Scientist: The target is a bacterial glycosyltransferase family 2 protein: MDKKTVSLIIPCYNEENNIRFACQEISQVCSKLHHKYEFEALFVDDGSTDNTVLEITQLKKKHPNIELIEFSKNFGKEIATTAGIHNCQGDCCVIIDADMQYPIEKLPEFLDKWEQGNEVVVGIRDKKRQIIL

The starting antibody Fv is: VH: DVQLQESGPSLVKPSQTLSLTCSVTGDSIEGQLWSWIRKFPGNRLEYMGFVFDPDDTYYNPSLKSRISITRDTSKNQYYLDLNSVTTEDTATYYCANLMAGYWGQGTLVTVSA VL: DIVLTQSPATLSVTPGNSVSLSCRASQSVDIKLHWYQQKSHESPRLLIKYSDMKESGIPSRFSGSGSGTDFTLSINSVETEDFGMYFCQQSFNPSRTFGGGTKLEIK

A model of the two together, with the target as the first chain:
């Protein structure tokens, strides 16, 4: 198997209105890349009190490559992200905010840079770009 | 190299259903979000909704009871049905993939008795 | 619903001069604000995605800026082919609303 796997880590806290649309934006980019990569999406729910978990559960029914880690209470985004990194199976991981502030259309460019030996992974946090491996 | 083309009637009577087809060539419609937008006289654009693989949809709340957007991957087409039209639905209708910047050329539909 | 208010509604300019078009959102859309040009009898043309990411083939005289609620499309040294309608559009939420447009016309 020559295809590499890319793990998308989506930490979530009270993002009920963003879950479905994050999945749609991610899918549009990933569908253009299925010839090169396998993708898994790992949502990490940080103890949401709204319908976030319900929305993710509904997505899992349609998408076998979606997984969910659900915290019993809020521990903060850094802990949720770390749990995602430790539980993913991909050859690299990409941290993606559930609100999709960063243009996911840049993913192919960053994966190309990763293939060239760079270990840069792009995520959007707090309206500032952050590069995370 | 991706092209979108609207087709359907140019004249529809009030209370009827407006049905349009968007034919997509140059790429598969699978895994992409496909939209309908209309432009009213006076240059106002209204986002009507989308269909997404696997058949997830969004409809503008002002149209929700009247609109349906569907797709057929075997024909590489997607569709707009707008029920119970009135003269207020007279517009140029566009199919589009907004993320990719692909638009059809538009089709003027007039609703008139 | 997210309302995008474009100003001015009409902008008259002599070719060669520079202009700025404003788009204000009723709530933050972060950087998920896009600009379209529509000339008479043509389909909308995507100019700029995500506030400032110019699309391939768009002339260098076009640029975008802003985040949150206030966004600007700038055209340096307007050319005769630039006259037409300009729309902003948000993708922050599924409603994907368009602004009311700015008509750029020759003075």
């Amino acid at each position: 198997m020559d295809k590499k796997t890319v793990s998308l880590i989506i930490p979530c806290y009270n993002e009920e209105n963003n879950i479905r649309f994050a999945c749609q934006e991610i899918s549009q980019v990933c569908s253009k890349l299925h010839h090169k990569y396998e993708f898994e999406a790992l949502f990490v729910d940080d103890g949401s009190t709204d319908n976030t978990v319900l929305e993710i559960t509904q997505l899992k029914k349609k998408h076998p490559n979606i997984e969910l880690i659900e915290f019993s209470k809020n521990f903060g985004k850094e802990i949720a992200t770390t749990a995602g990194i430790h539980n993913c199976q991909g050859d690299c991981c990409v941290i993606i905010d559930a609100d999709m502030q960063y243009p996911i259309e840049k993913l192919p460019e960053f994966l190309d840079k990763w293939e060239q030996g760079n270990e840069v992974v792009v995520g959007i946090r707090d309206k500032k770009r952050q590069i995370i491996l | 190299d991706v092209q979108l083309q609207e087709s359907g009637p140019s004249l529809v009577k009030p209370s009827q259903t407006l049905s349009l087809t968007c034919s997509v060539t140059g790429d598969s419609i699978e895994g992409q979000l496909w939209s309908w937008i209309r432009k009213f006289p006076g240059n106002r654009l209204e986002y009507m909704g989308f269909v997404f693989d696997p058949d997830d949809t969004y409809y503008n709340p002002s149209l929700k009871s009247r609109i349906s957007i569907t797709r057929d991957t075997s024909k590489n087409q997607y569709y707009l049905d707008l029920n119970s039209v009135t003269t207020e639905d007279t517009a140029t209708y566009y199919c589009a993939n907004l993320m990719a910047g692909y638009w059809g050329q538009g089709t003027l539909v007039t609703v008139s008795a | 619903d997210i309302v995008l208010t474009q100003s001015p509604a009409t902008l008259s300019v002599t070719p060669g001069n520079s202009v700025s078009l404003s788009c204000r959102a009723s709530q933050s859309v972060d950087i998920k604000l896009h600009w379209y040009q529509q000339k008479s009898h043509e389909s909308p043309r995507l100019l700029i995605k995500y506030s400032d990411m110019k699309e391939s083939g768009i002339p260098s005289r076009f640029s975008g800026s802003g985040s949150g609620t206030d966004f600007t499309l700038s055209i340096n040294s307007v050319e005769t082919e630039d006259f037409g309608m300009y729309f902003c559009q948000q993708s922050f939420n599924p409603s994907r609303t368009f602004g009311g447009g700015t008509k750029l016309e020759i003075k």

Colleague: All structures and binding outcomes here are predictions from modelled complexes, not measurements.

Scientist: The first trial makes H:A100E and L:K32R, numbering sequentially along the heavy (H:) and light (L:) chains and leaving target residues unprefixed. Is this variant worth pursuing?

Colleague: Yes, it is predicted to bind better. H:A100 in CDR-H3 has no steady contact, whereas glutamate reaches target K32 and forms a salt bridge. In CDR-L1, arginine still rests against M100, moves the lysine's hydrogen bond from the D99 backbone to that of M100, and adds a salt bridge to E25. L:P94 loses contact with F21. Either new charge pair could explain the gain, and both mutations carry forward.

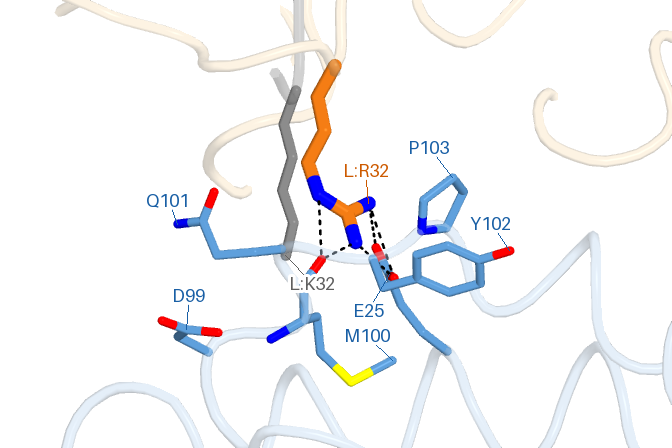
L:K32R near E25, D99 and M100, with the old side chain gray, the new one orange and target residues blue. In every panel, a dashed line is a polar contact in that particular model; the discussion ignores those that don't recur across predictions.

Scientist: What's the verdict on H:G31N with L:N93T?

Colleague: Neutral. Predicted binding is about the same, so neither is kept. H:G31 in CDR-H1 hydrogen-bonds through its backbone to Q28 and S31, while asparagine only grazes that helix. Neither L:N93 nor L:T93 steadily engages the target, though L:P94 regains F21.

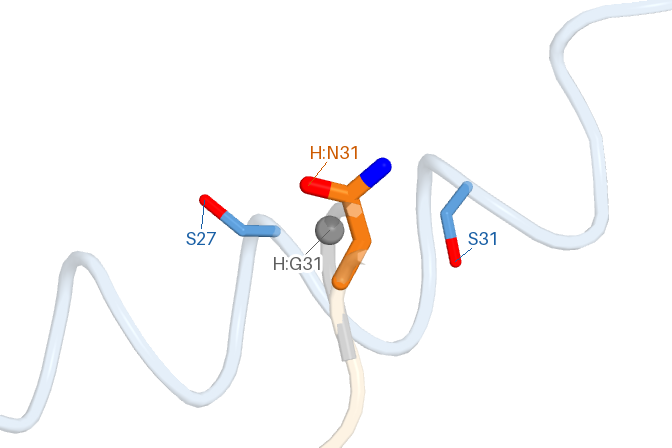
H:G31N beside target S27 and S31.

Scientist: Up, down, or flat: binding after H:F50L and L:R32M?

Colleague: Far down, in the prediction. In the best design so far, H:F50 lies against Q24 and L:R32 bonds with E25 and M100. Losing the aromatic ring or the positive charge might matter, but the variant cannot be placed reliably, so its contacts are unknown.

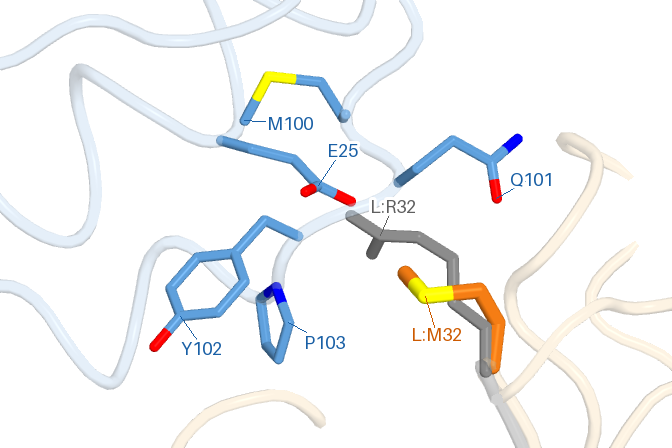
L:R32M laid onto the earlier design's pose, near target E25 and M100.

Scientist: Is H:D53L worth pursuing for binding?

Colleague: No, it is predicted to bind far worse. This CDR-H2 aspartate only brushes K62, and leucine only brushes K62 and H63, so direct contacts explain little. Elsewhere, H:D56 loses its hydrogen bond to Q24, L:R32 loses its salt bridge, and L:Y50 switches its hydrogen bond from E105 to E25. Removing a negative charge near K62 may shift the whole fit.

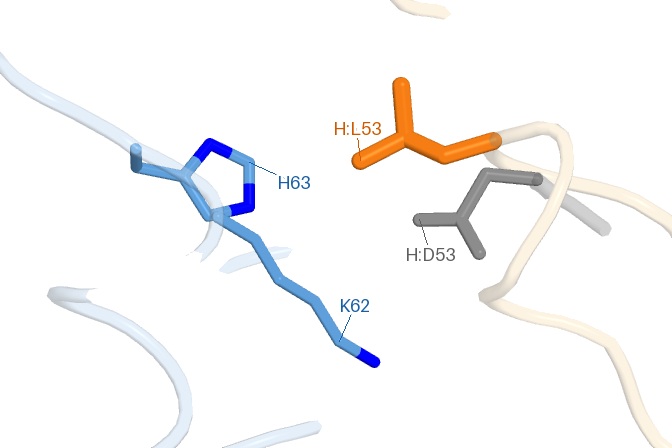
H:D53L beside target K62 and H63.

Scientist: What's the verdict on H:Q32S with H:M99N?

Colleague: Unfavourable, with much weaker predicted binding. H:Q32 hydrogen-bonds to S31 and the Q28 backbone, while H:M99 nestles against Q28 and E105. Both replacements are shorter and may not reach, but no dependable pose emerges and their effects cannot be separated.

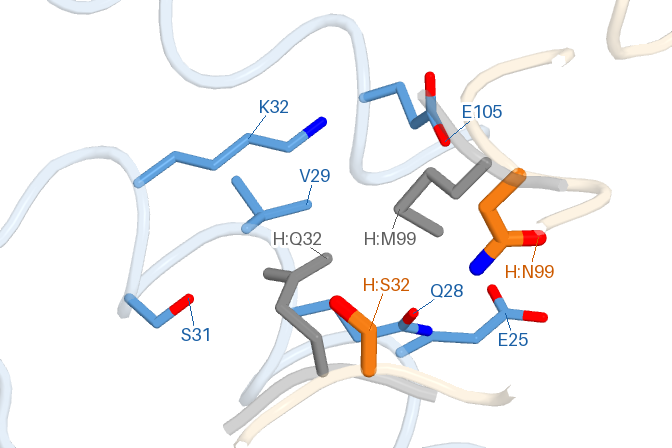
H:M99N and H:Q32S around target Q28, S31 and E105.

Scientist: Up, down, or flat after L:R32K and L:R96Y?

Colleague: Sharply down, as modelled, with no trustworthy placement. The first mutation restores the starting lysine in place of the arginine that pairs with E25. The second removes a positive charge from CDR-L3, where L:R96 just skims F21. Either or both could be responsible.

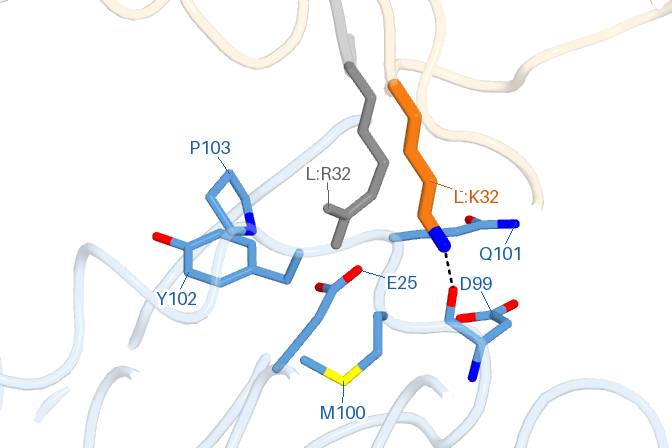
L:R32K near target E25, D99 and M100.

Scientist: Is the H:L33I variant worth pursuing?

Colleague: No, in this background it is expected to bind far worse. H:L33 leans on Q28 and hydrogen-bonds to it through its own backbone. Isoleucine is the same size but branches closer to the backbone. The variant has no reliable pose, so contacts do not explain the drop.

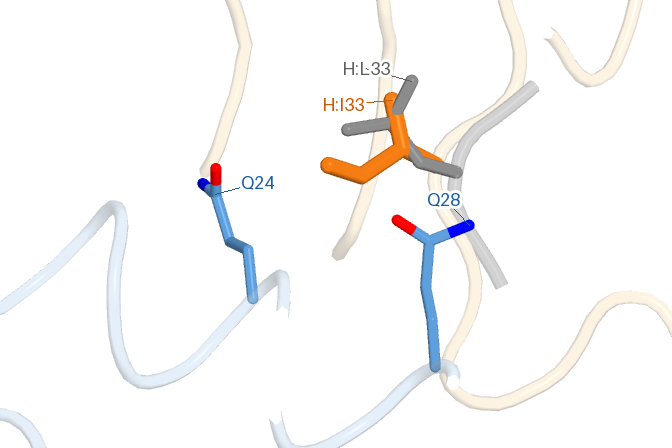
H:L33I beside target Q24 and Q28.

Scientist: What's the verdict on H:G31N and H:L33I together?

Colleague: Favourable: predicted binding improves, and both carry forward. H:N31 retains glycine's backbone bond to Q28, though not the one to S31. H:I33 keeps its backbone bond to Q28 while its side chain settles against Q24 and E25. H:D27 gains a salt bridge to K32 as H:E100 loses its own, H:N97 bonds to Q28, and H:Q32 loses its hydrogen bonds. Neither mutation helps in its earlier trial, which suggests that together they let CDR-H1 sit differently.

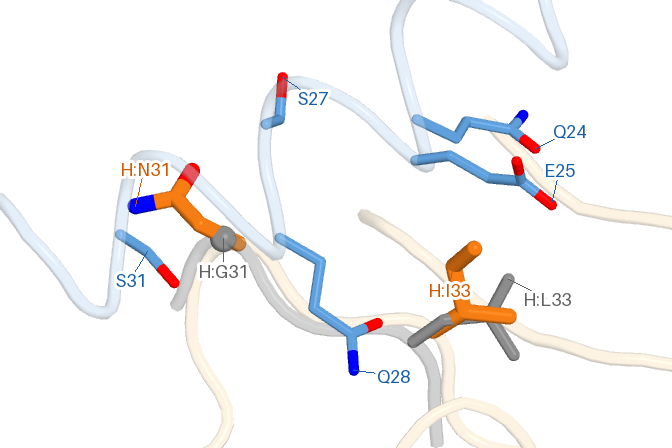
H:G31N and H:L33I along target Q24, E25, Q28 and S31.

Scientist: Up, down, or flat with L:R32F and L:P94T?

Colleague: Down by a lot, the prediction says. Phenylalanine cannot reproduce arginine's polar bonds to E25 and M100, and threonine replaces a rigid proline lying against F21. Both are plausible costs, but where this variant sits is too uncertain to tell.

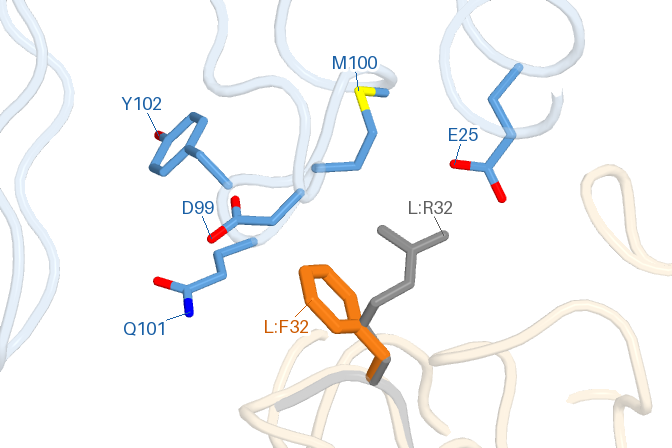
L:R32F laid onto the earlier design's pose, near target E25 and M100.

Scientist: Is H:I29L with H:I33R worth pursuing?

Colleague: No, computed binding is far worse, and no convincing pose appears. H:I29 has no steady target contact, though it may support the loop. H:I33 sits against Q24 and E25, where a long, charged arginine may be hard to accommodate despite the nearby acid. The trial isolates neither.

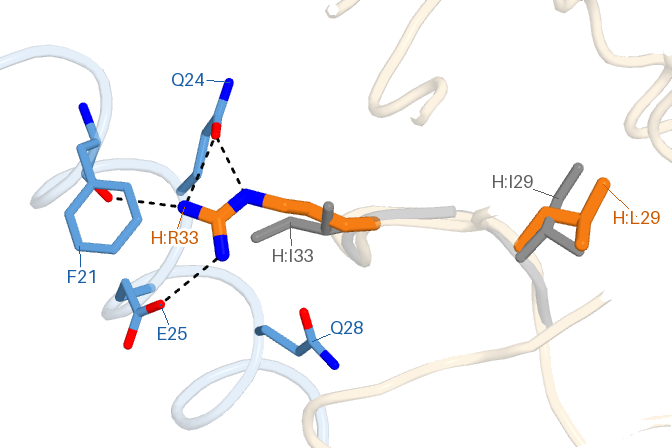
H:I33R and H:I29L with target F21, Q24, E25 and Q28.

Scientist: What's the verdict on H:I33L with H:E100D?

Colleague: Neutral. Modelled binding hardly moves, so the best design so far stays. Leucine keeps the backbone bond to Q28 but gives up the packing against Q24 and E25. Aspartate makes a salt bridge with K32, which glutamate merely touches, but sits near the like charge of E105. Among other shifts, H:Q32 recovers its hydrogen bonds while H:D27 loses its salt bridge. Gains and losses appear to cancel.

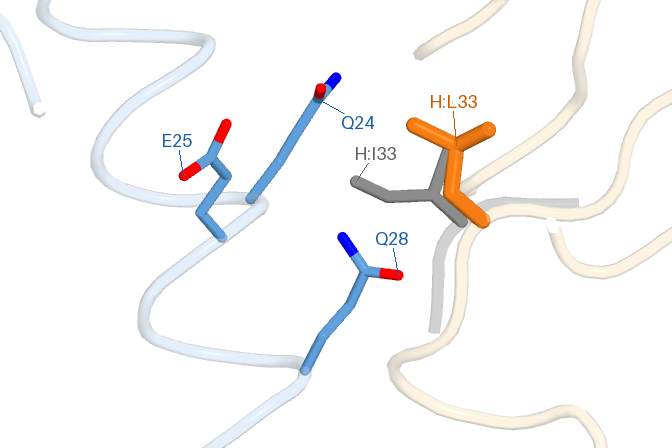
H:I33L beside target Q24, E25 and Q28.

Scientist: Up, down, or flat: binding after H:E100W?

Colleague: Up, as predicted, and the mutation is kept. Glutamate lies against K32 alone, whereas tryptophan spreads across V29, K32 and E105. Its broad ring probably covers the valine and the carbon stretches of the charged side chains without repelling E105. H:Q32 also regains its hydrogen bonds and H:I33 packs against Q28, although H:N97 loses its bond there.

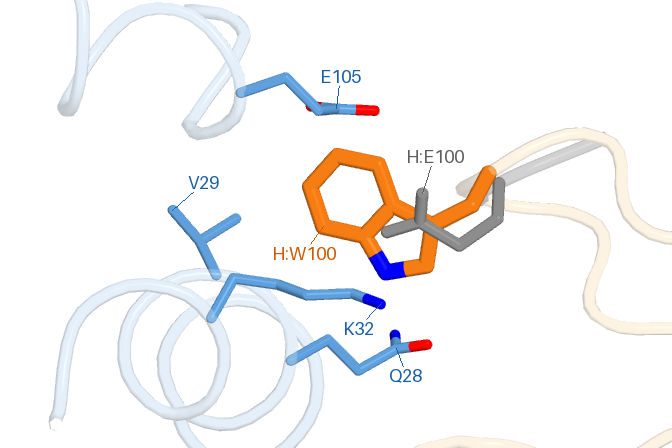
H:E100W among target Q28, V29, K32 and E105.

Scientist: Is L:D30K with L:N93T worth pursuing?

Colleague: Not for binding, which is predicted to be about unchanged, so neither is kept. L:D30 hardly reaches Q101, while lysine lies along it and forms a salt bridge with D99. L:T93, like the asparagine, finds no steady partner. The new bridge may be too exposed to water to add much.

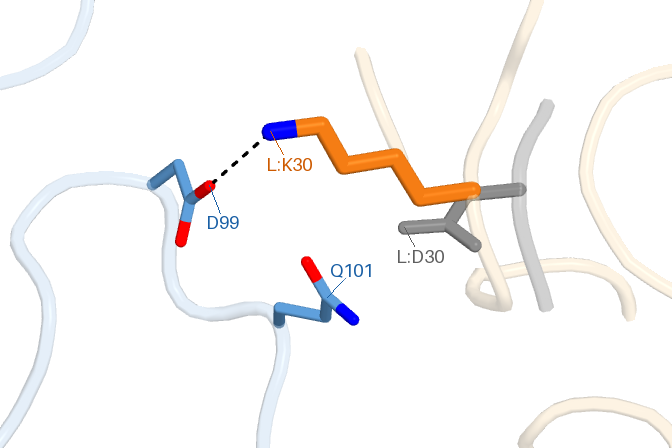
L:D30K beside target D99 and Q101.

Scientist: What's the verdict on H:I33P?

Colleague: Unfavourable, with weaker binding expected. Proline still touches Q28 but loses the backbone hydrogen bond to it and the packing against Q24. It has no backbone NH and constrains the loop, which could explain both losses. H:F52 also leaves S27, and H:F50 and L:P94 replace L:R32 against F21.

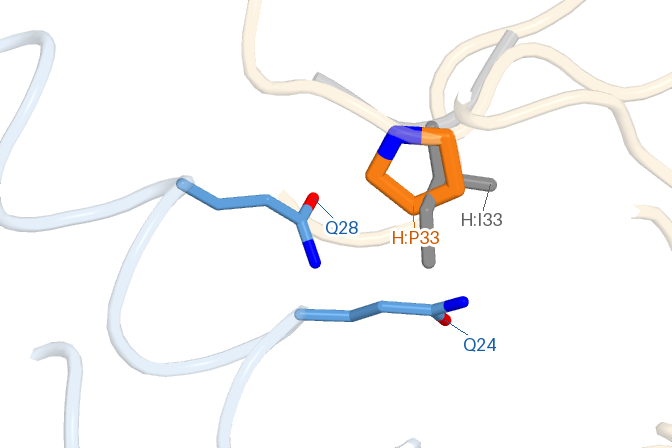
H:I33P beside target Q24 and Q28.

Scientist: Up, down, or flat after H:N31L and L:R32V?

Colleague: Roughly flat in the prediction, so neither carries forward. Leucine rests on S31, which asparagine only grazes. Valine gives up arginine's polar bonds and its packing against F21 and M100, merely skimming M100 and Q101. However, L:R96 now pairs with E25 and L:P94 meets F21, which may compensate.

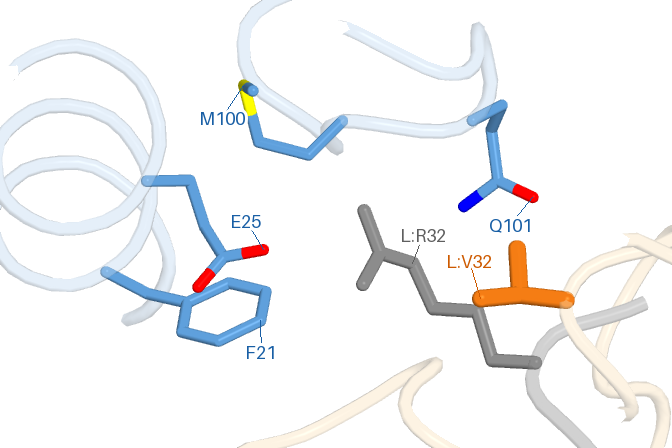
L:R32V near target F21, E25, M100 and Q101.

Scientist: Which design is best overall?

Colleague: The one from trial 12, carrying H:G31N, H:L33I, H:A100W and L:K32R relative to the start. It is predicted to bind far better than the starting design, with moderate confidence in its interface. Its sequence is: VH: DVQLQESGPSLVKPSQTLSLTCSVTGDSIENQIWSWIRKFPGNRLEYMGFVFDPDDTYYNPSLKSRISITRDTSKNQYYLDLNSVTTEDTATYYCANLMWGYWGQGTLVTVSA VL: DIVLTQSPATLSVTPGNSVSLSCRASQSVDIRLHWYQQKSHESPRLLIKYSDMKESGIPSRFSGSGSGTDFTLSINSVETEDFGMYFCQQSFNPSRTFGGGTKLEIK

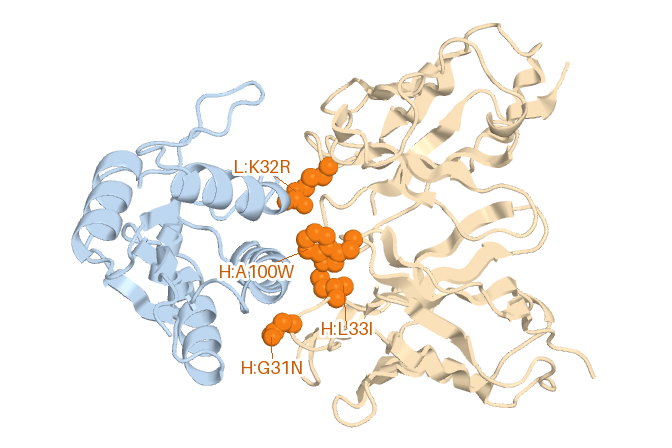
The final complex, with the target pale blue, the binder pale orange and side chains that differ from the start as orange spheres.

Scientist: What does this target want from a binder?

Colleague: The predictions favor a close fit along the target helix from R20 to K32. The clearest single gain is the large aromatic H:W100 over V29, K32 and E105. Around Q28, they favor the long, polar H:Q32, the flexible, hydrophobic H:M99, and an aliphatic residue at H:33 whose backbone can hydrogen-bond. Isoleucine there helps only alongside H:N31.

They also favor an arginine for E25, supplied by L:R32 or apparently by L:R96. Complementary charges surround this centre in the final model: H:D27 with K32, H:D53 with K62, H:D56 with R20, and L:K49 with E105. H:F52 covers Q24 and S27, while L:Y50 and L:M53 cover P103.

The predictions argue against leucine at H:53 and proline at H:33. From paired mutations, and so less certainly, they discourage shortening H:Q32 and H:M99, putting arginine at H:33, or removing both L:R32 and L:R96. An extra salt bridge does not by itself ensure better predicted binding, and each mutation needs judging alongside its neighbours.